# Designing an antibody Fv against an Enterobacterales repressor

The target is a repressor from Enterobacterales: MYKEDAIKFFGSKSKLAAAANVSRPSVTRWGKIIPKLRAMELAALTNGALQYEAGLYAAQDNGGTEEELNHENQSSD

The starting Fv, numbered sequentially along its heavy (H:) and light (L:) chains, with target residues left unprefixed: VH: EVQLLESGGGLVQPGGSLRLSCAASGFTFSDYDMNWVRQAPGKGLEWVSSINLDEGPTYYADSLKGRFTISRDNSKNTLYLQMNSLRAEDTAVYYCAREDSLGLDIWGQGTLVTVSS VL: QSVLTQPPSASGTPGQRVTISCTGTSSDVVPINFISWYQQLPGTAPKLLIYGVSKRPSGVPNRFSGSKSGTSASLAISGLRSEDFADYYCGTLIFKTQTMVFGGGTRLEIK

Folding the sequences together gives this model.
Amino acid sequence: MYKEDAIKFFGSKSKLAAAANVSRPSVTRWGKIIPKLRAMELAALTNGALQYEAGLYAAQDNGGTEEELNHENQSSD
Amino acid sequence: EVQLLESGGGLVQPGGSLRLSCAASGFTFSDYDMNWVRQAPGKGLEWVSSINLDEGPTYYADSLKGRFTISRDNSKNTLYLQMNSLRAEDTAVYYCAREDSLGLDIWGQGTLVTVSS
Amino acid sequence: QSVLTQPPSASGTPGQRVTISCTGTSSDVVPINFISWYQQLPGTAPKLLIYGVSKRPSGVPNRFSGSKSGTSASLAISGLRSEDFADYYCGTLIFKTQTMVFGGGTRLEIK
């Protein structure tokens, strides 16, 4: 899930932050790709109108432990 | 404490103009998206307009047909609604509302606009 | 045609539980997970009661609760009191149009 697509969908960083139940500074600190857990939650909350797009997170899943280790994430923090 | 105070309502003739103001206090005004909501006498709530926190994108109900303009001055903690080409159906109490958590969590007391000949 | 439909009235007796419904016209237009509820006491401004379907702002008693099923949201008020006489509105942002909509309102009478 690209952060810019989510901002456009909700209408602002403020609205995206509220939808994701995080602070606006947290949204600002995200990279181009929304963290995996938040993206899955937002996809569920929007009934798939925002798509999780598992391919964007494939490197995180290759070793089977990337979620715990966060070794390759441009949008994590 | 946290307050919104609307002003600028009154009696105006059809085709006239009016500018509403909303003074905010007790919170960091520039951190919040702001809204106008109106209520005709004896009727329900009708959303009018919103403006994003950075004096940025503005949005309007389709029913306004481009007659109203929302703006804000973050240095003055003030929200505005410029209303032009007023019609009888614009007669309502106009509320200023703060948006938080995708809801309207703080409301002013409202200001009455009456459009009548 | 309202995007959000509410019954025009509801009633109950002190101590009873009542439920007010808010039905969206379509699940792909109405973001039901983001419904809010507002109380408007006679002669006053609206007050936020519930946001995000079921979350209560600080200061709202837990006898006010919210839920959803399909394209409908519900406000439940338990332990009804005479001061609960008000109009109740559901509302939501419509993300496709970046607009906000309200239901027509429900007048709750306490008998």

All structures and binding effects here are a model's predictions, presumably sensible but not measured.

## Round 1

Q: What do H:Asp33Ile and L:Phe95Leu do to the starting design?

A: Predicted binding is greatly reduced. Originally, H:Asp33 in CDR-H1 forms a salt bridge with Lys15, and L:Phe95 in CDR-L3 rests against Phe9 and Phe10. The variant cannot be placed reliably on the target, so its contacts are unknown. Losing either the charge or the aromatic ring could be responsible.

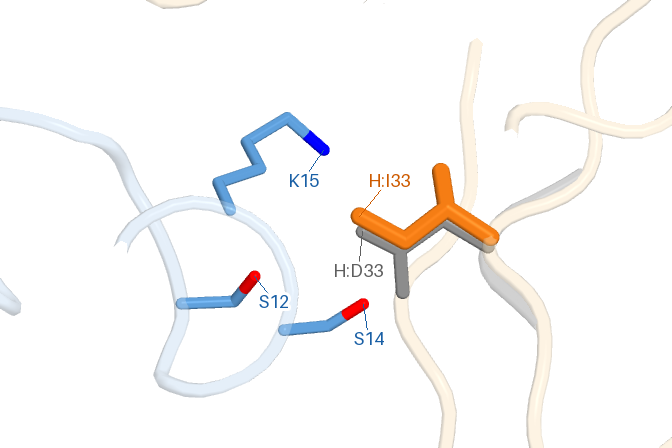
H:Asp33Ile, overlaid on the earlier pose near Ser12, Ser14 and Lys15, with the old side chain gray, the new one orange and target residues blue. The close-ups each come from a single predicted structure, whose polar contacts are dashed; the description keeps to bonds found in a majority of the models.

## Round 2

Q: How does the starting design respond to H:Pro57Lys and L:Lys55Arg?

A: The pair is computed to be favorable, and this variant becomes the current lead. H:57 in CDR-H2 makes no lasting contact before or after. In CDR-L2, the arginine just reaches Asn21, which the lysine does not, while H:Leu53 gains contact with Ser14. These small changes do not clearly explain the gain.

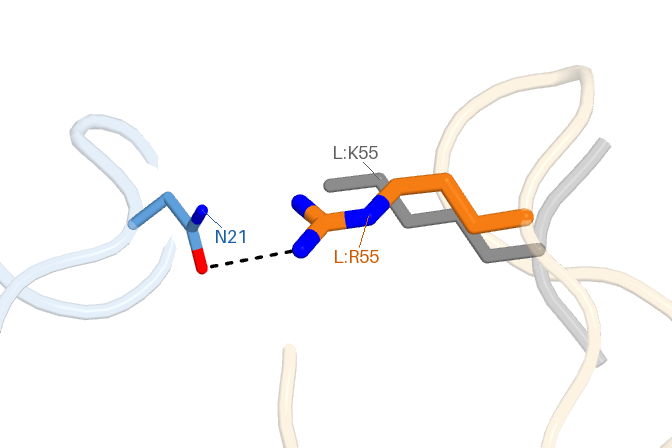
L:Lys55Arg beside Asn21.

## Round 3

Q: What happens when the current lead takes L:Asn33Phe and L:Gln98Arg?

A: They are expected to reduce affinity sharply. L:Asn33 in CDR-L1 lies against Leu45 and hydrogen-bonds to its backbone. Phenylalanine cannot make that bond and instead meets Phe9, Thr46 and Ala49. At L:98, arginine contacts Gly11 and moves a backbone hydrogen bond from Phe10 to Lys8. The new contacts apparently do not replace the old ones.

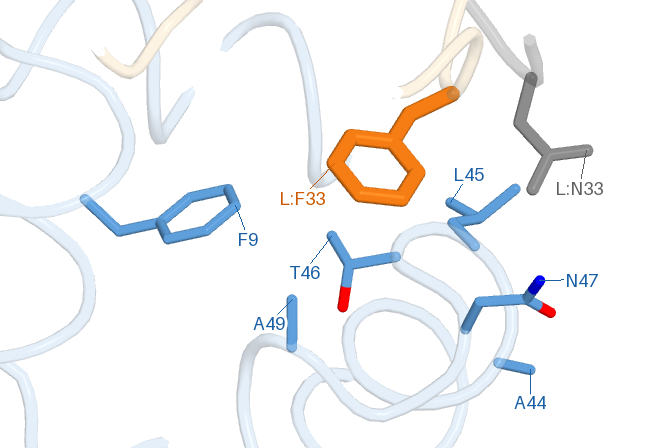
L:Asn33Phe among Phe9, Leu45, Thr46 and Ala49.

## Round 4

Q: What follows from H:Asp31Asn with L:Phe95Tyr?

A: The combination is predicted to be very harmful. Neutralizing H:Asp31 removes its salt bridge to Arg24, although H:Asp54 takes over that partner. The tyrosine keeps Phe9 but loses Phe10, and L:Gln98 loses its bond to the Phe10 backbone. An added hydroxyl may suit this nonpolar patch poorly.

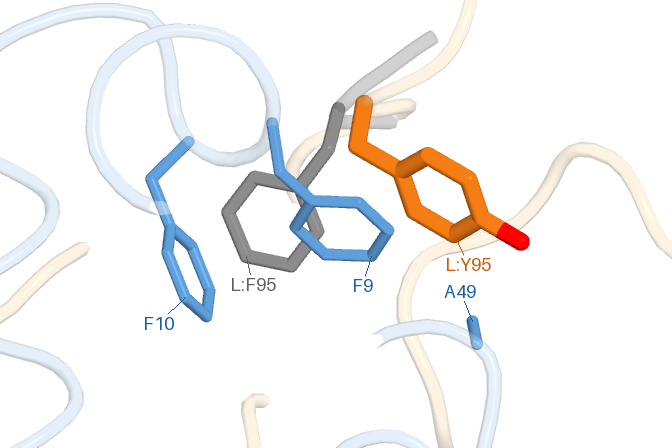
L:Phe95Tyr with Phe9, Phe10 and Ala49.

## Round 5

Q: How do H:Leu102Ile and L:Asn33Glu fare?

A: They are computed to be strongly unfavorable. H:Leu102 in CDR-H3 covers Lys15, Ala18 and Ala19, whereas isoleucine, branching nearer the backbone, misses Ala19. Glutamate stays against Leu45 but loses the hydrogen bond, plausibly because it lacks asparagine's donor group.

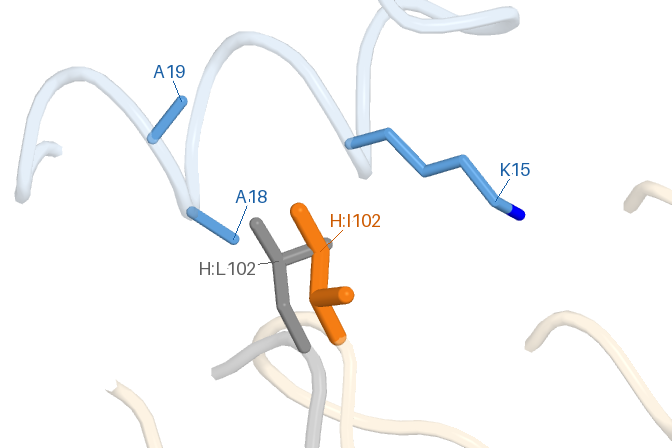
H:Leu102Ile with Lys15, Ala18 and Ala19.

## Round 6

Q: What if H:Asp31Trp accompanies L:Phe95Tyr?

A: Predicted binding is much reduced. Tryptophan gives up the Arg24 salt bridge and finds no stable partner. The tyrosine retains both Phe9 and Phe10 this time, but L:Gln98 shifts its backbone bond to Phe9 and H:Leu53 leaves Ser14. Neither mutation can be blamed alone.

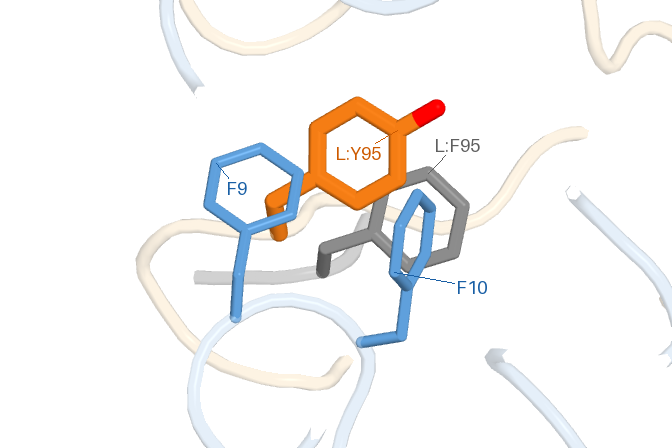
L:Phe95Tyr beside Phe9 and Phe10.

## Round 7

Q: What is the effect of H:Leu53Asp and L:Arg55Leu?

A: They are expected to reduce affinity. H:Leu53 leans on Ser14 and Arg24. Aspartate hydrogen-bonds to the former and forms a salt bridge with the latter, but H:Asp31 loses its own bridge, so the acids may simply compete for Arg24. Leucine at L:55 also gives up the faint Asn21 contact.

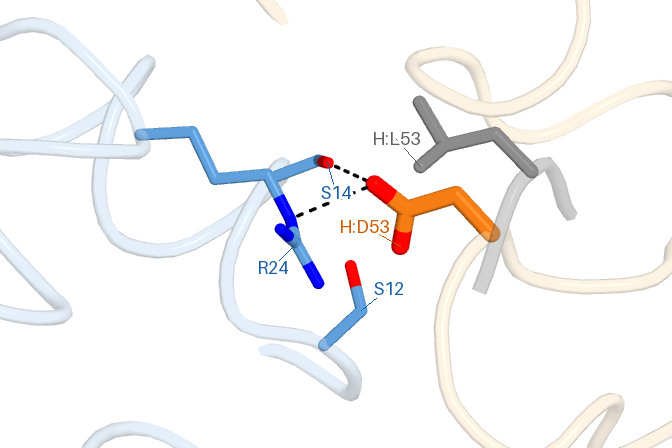
H:Leu53Asp with Ser12, Ser14 and Arg24.

## Round 8

Q: How about the CDR-H2 neighbors H:Asn52Asp and H:Leu53Tyr?

A: This pair is predicted to be harmful. H:Asn52 grazes Gly11, Ser12 and Lys15. Aspartate grazes only the last two, forming no salt bridge despite the nearby lysine. Tyrosine keeps the leucine's partners, Ser14 and Arg24, so the contacts explain little.

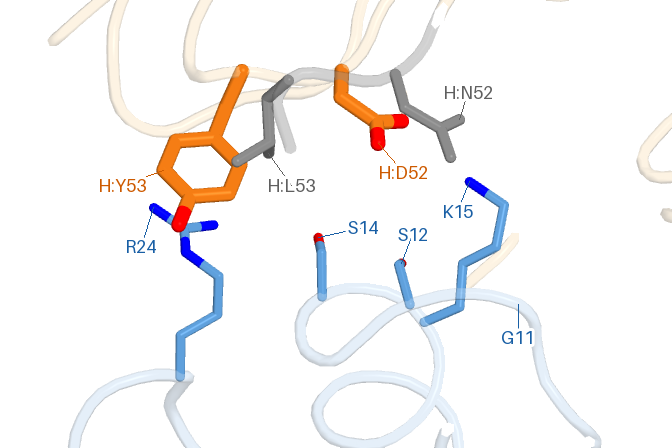
H:Asn52Asp and H:Leu53Tyr near Gly11, Ser12, Ser14, Lys15 and Arg24.

## Round 9

Q: What does H:Asn52Asp do alongside the reversion H:Lys57Pro?

A: Predicted binding is reduced. Aspartate skims Gly11 and Ser12 but no longer Lys15, and H:57 remains out of contact. H:Leu53 loses Ser14. This round and the last both cast suspicion on an acid at H:52, though neither isolates it.

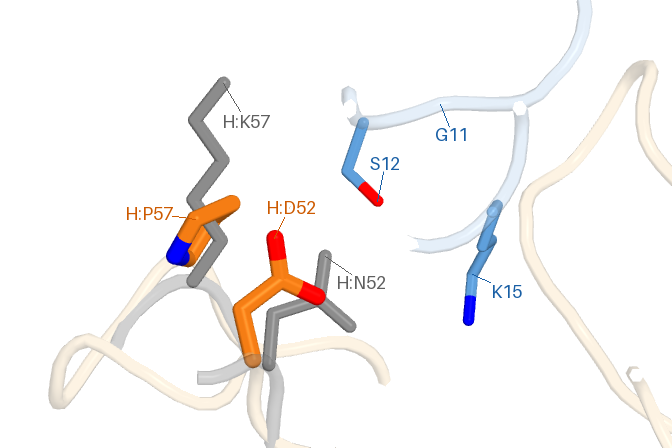
H:Asn52Asp and H:Lys57Pro with Gly11, Ser12 and Lys15.

## Round 10

Q: What comes of H:Ser101Lys with L:Phe95Tyr?

A: The result is computed to be unfavorable. In CDR-H3, lysine keeps serine's light touch on Ala18 and brushes Ser75 and Asp77 without forming a salt bridge. Tyrosine still meets Phe9 and Phe10, and L:Val30 gains Thr46. The contacts offer no clear cause, but every variant carrying L:Tyr95 has fallen behind.

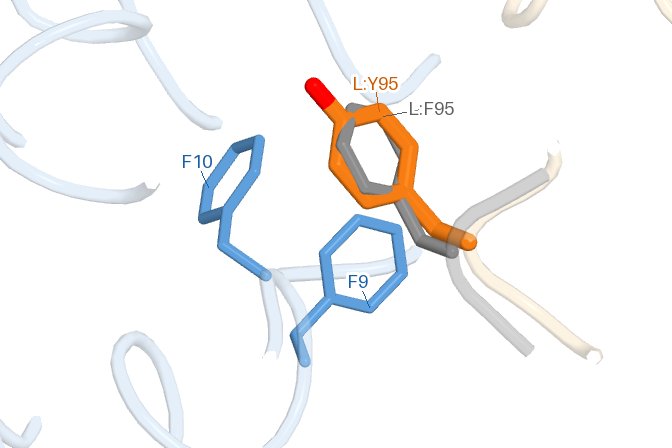
L:Phe95Tyr next to Phe9 and Phe10.

## Round 11

Q: How does the current lead respond to L:Arg55Glu and L:Phe95Lys?

A: Affinity is expected to drop steeply, and no dependable binding geometry emerges. One mutation reverses the charge near Asn21, and the other puts a charge where a ring meets Phe9 and Phe10. Burying lysine against phenylalanines is probably costly.

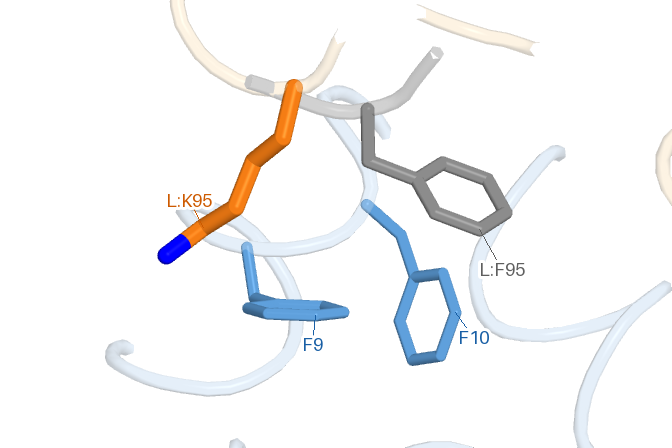
L:Phe95Lys with Phe9 and Phe10.

## Round 12

Q: What about H:Asp54Leu with the reversion L:Arg55Lys?

A: Together they are predicted to be harmful. H:Asp54 sits against Ser12, hydrogen-bonding to it and to the Ser14 backbone. Leucine cannot make these bonds and merely brushes Arg24, while L:55 loses Asn21. This polar spot at the start of a target helix seems to prefer a hydrogen-bond acceptor.

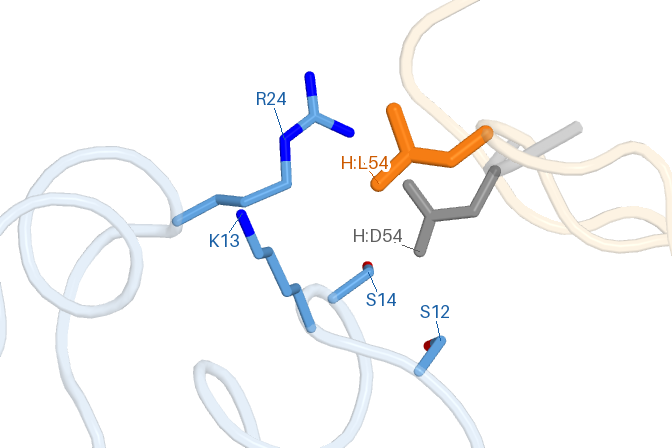
H:Asp54Leu among Ser12, Lys13, Ser14 and Arg24.

## Round 13

Q: What happens in CDR-L3 with L:Phe95Leu and L:Gln98Asn?

A: Predicted binding is severely reduced. Leucine still contacts Phe9 and Phe10, though perhaps less snugly than a ring. Asparagine, one carbon shorter than glutamine, loses the Phe10 backbone bond and only skims Lys8 through Gly11. The bridge from H:Asp31 to Arg24 also disappears.

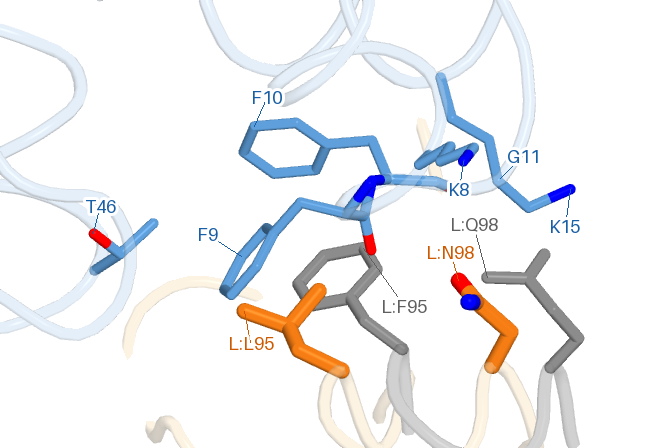
L:Phe95Leu and L:Gln98Asn near Lys8, Phe9, Phe10 and Gly11.

## Round 14

Q: How do H:Asp54Ser and H:Leu102Gln turn out?

A: They are computed to be highly unfavorable. Serine keeps none of aspartate's bonds to Ser12 and Ser14. Glutamine leaves Lys15 and scarcely reaches Ala18 and Ala19, whose methyl groups probably suit leucine better than an amide. A new bond from H:Asn52 to the Gly11 backbone does not compensate.

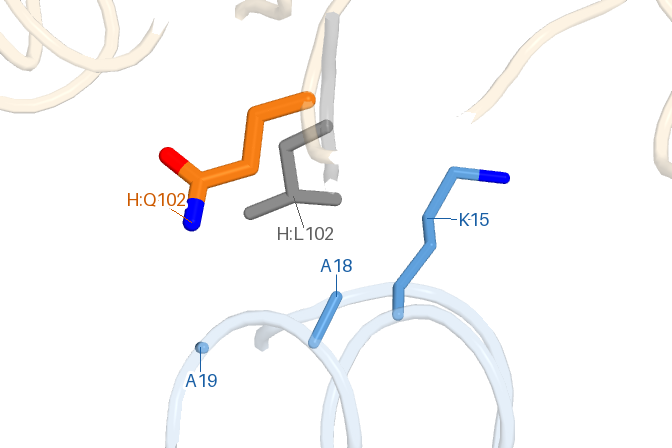
H:Leu102Gln beside Lys15, Ala18 and Ala19.

## Round 15

Q: What do H:Asp31Leu and H:Tyr59Phe bring?

A: Predicted binding is essentially unchanged, and the current lead stays. H:59 loses only a glancing contact with Gly11. H:31 loses its Arg24 salt bridge, but H:Asp54 supplies one instead. H:Asp31 thus looks dispensable, which hints that L:Phe95Tyr contributes to the losses in rounds 4 and 6.

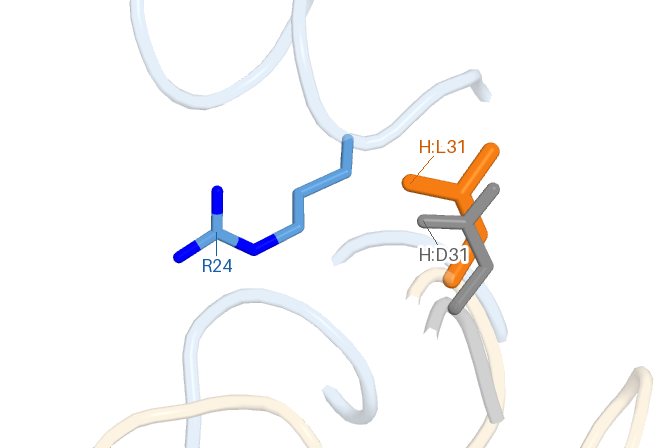
H:Asp31Leu near Arg24.

## Round 16

Q: What results from H:Asn52Tyr and H:Asp100Lys?

A: They are expected to enhance affinity, and both join the current lead. Where asparagine only grazes the target, tyrosine settles against Lys15, perhaps laying its ring along the lysine's hydrocarbon stem. The Arg24 bridge passes from H:Asp31 to H:Asp54. H:100 has no persistent contact in either form, but its charge reversal may contribute indirectly.

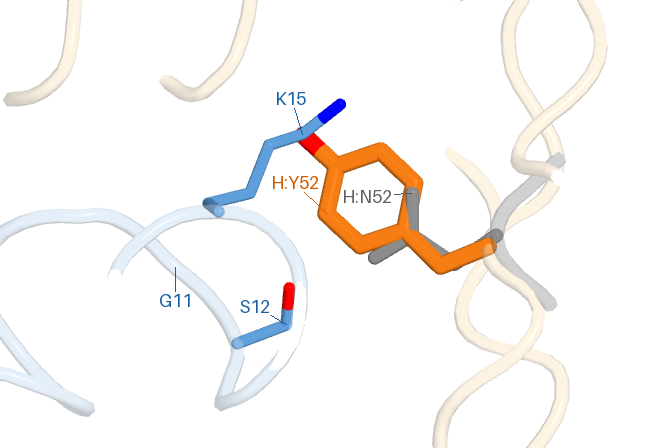
H:Asn52Tyr with Gly11, Ser12 and Lys15.

## Round 17

Q: What happens on adding H:Gly103Ala and L:Pro31Lys?

A: They are predicted to be harmless but offer no clear gain, so neither is kept. Neither position, in CDR-H3 and CDR-L1 respectively, engages the target before or after. Elsewhere, L:Val30 gains Thr46, while H:Asp54 loses its Ser12 hydrogen bond and L:Gln98 slips off Gly11.

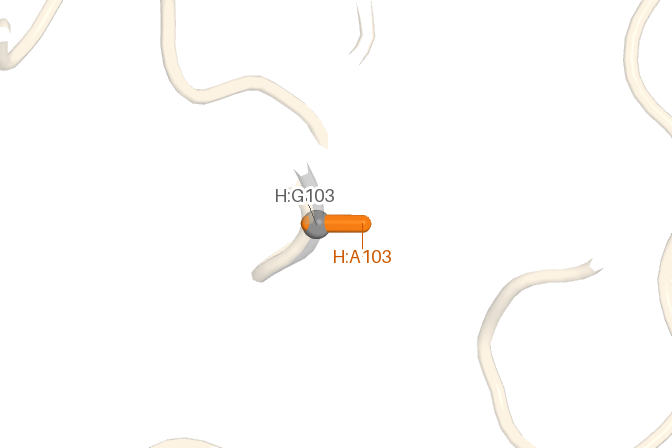
H:Gly103Ala, with no target residue close enough to draw.

## What the target wants

The best design comes from round 16 and carries H:Asn52Tyr, H:Pro57Lys, H:Asp100Lys and L:Lys55Arg. Its predicted binding is improved over the start, and its interface is modelled with confidence.

Final sequence: VH: EVQLLESGGGLVQPGGSLRLSCAASGFTFSDYDMNWVRQAPGKGLEWVSSIYLDEGKTYYADSLKGRFTISRDNSKNTLYLQMNSLRAEDTAVYYCAREKSLGLDIWGQGTLVTVSS VL: QSVLTQPPSASGTPGQRVTISCTGTSSDVVPINFISWYQQLPGTAPKLLIYGVSRRPSGVPNRFSGSKSGTSASLAISGLRSEDFADYYCGTLIFKTQTMVFGGGTRLEIK

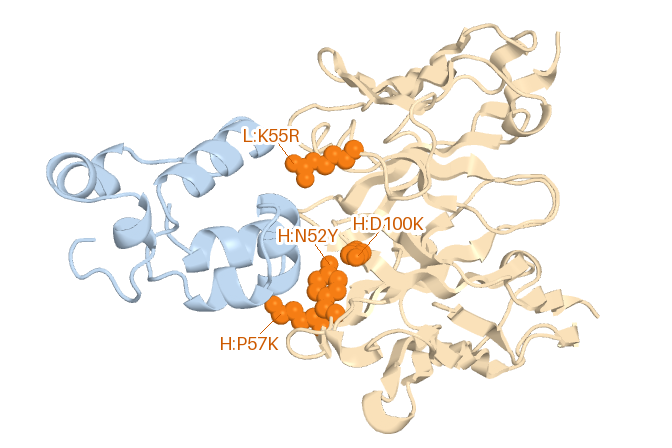
The final complex, with the target pale blue, the binder pale orange and the side chains changed from the start as orange spheres.

The predictions favor surrounding Lys15 with acids at H:33 and H:99 and with the nonpolar surfaces of H:Tyr52, H:Leu102 and L:Leu93. H:Leu102 also covers Ala18 and Ala19. Around Ser12, Ser14 and Arg24, they favor leucine at H:53 beside a hydrogen-bonding aspartate at H:54.

On the hydrophobic patch of Phe9, Phe10 and Leu45, they favor phenylalanines at L:34 and L:95, flanked by the amides of L:Asn33 and L:Gln98, which bond to the target's backbone.

Because mutations come in pairs, advice on single positions is inferred. Still, the predictions argue against replacing L:Phe95, even with tyrosine or leucine, and against altering those amides or H:Leu102. They also discourage removing the acids at H:33 and H:54, or adding new ones at H:52 and H:53.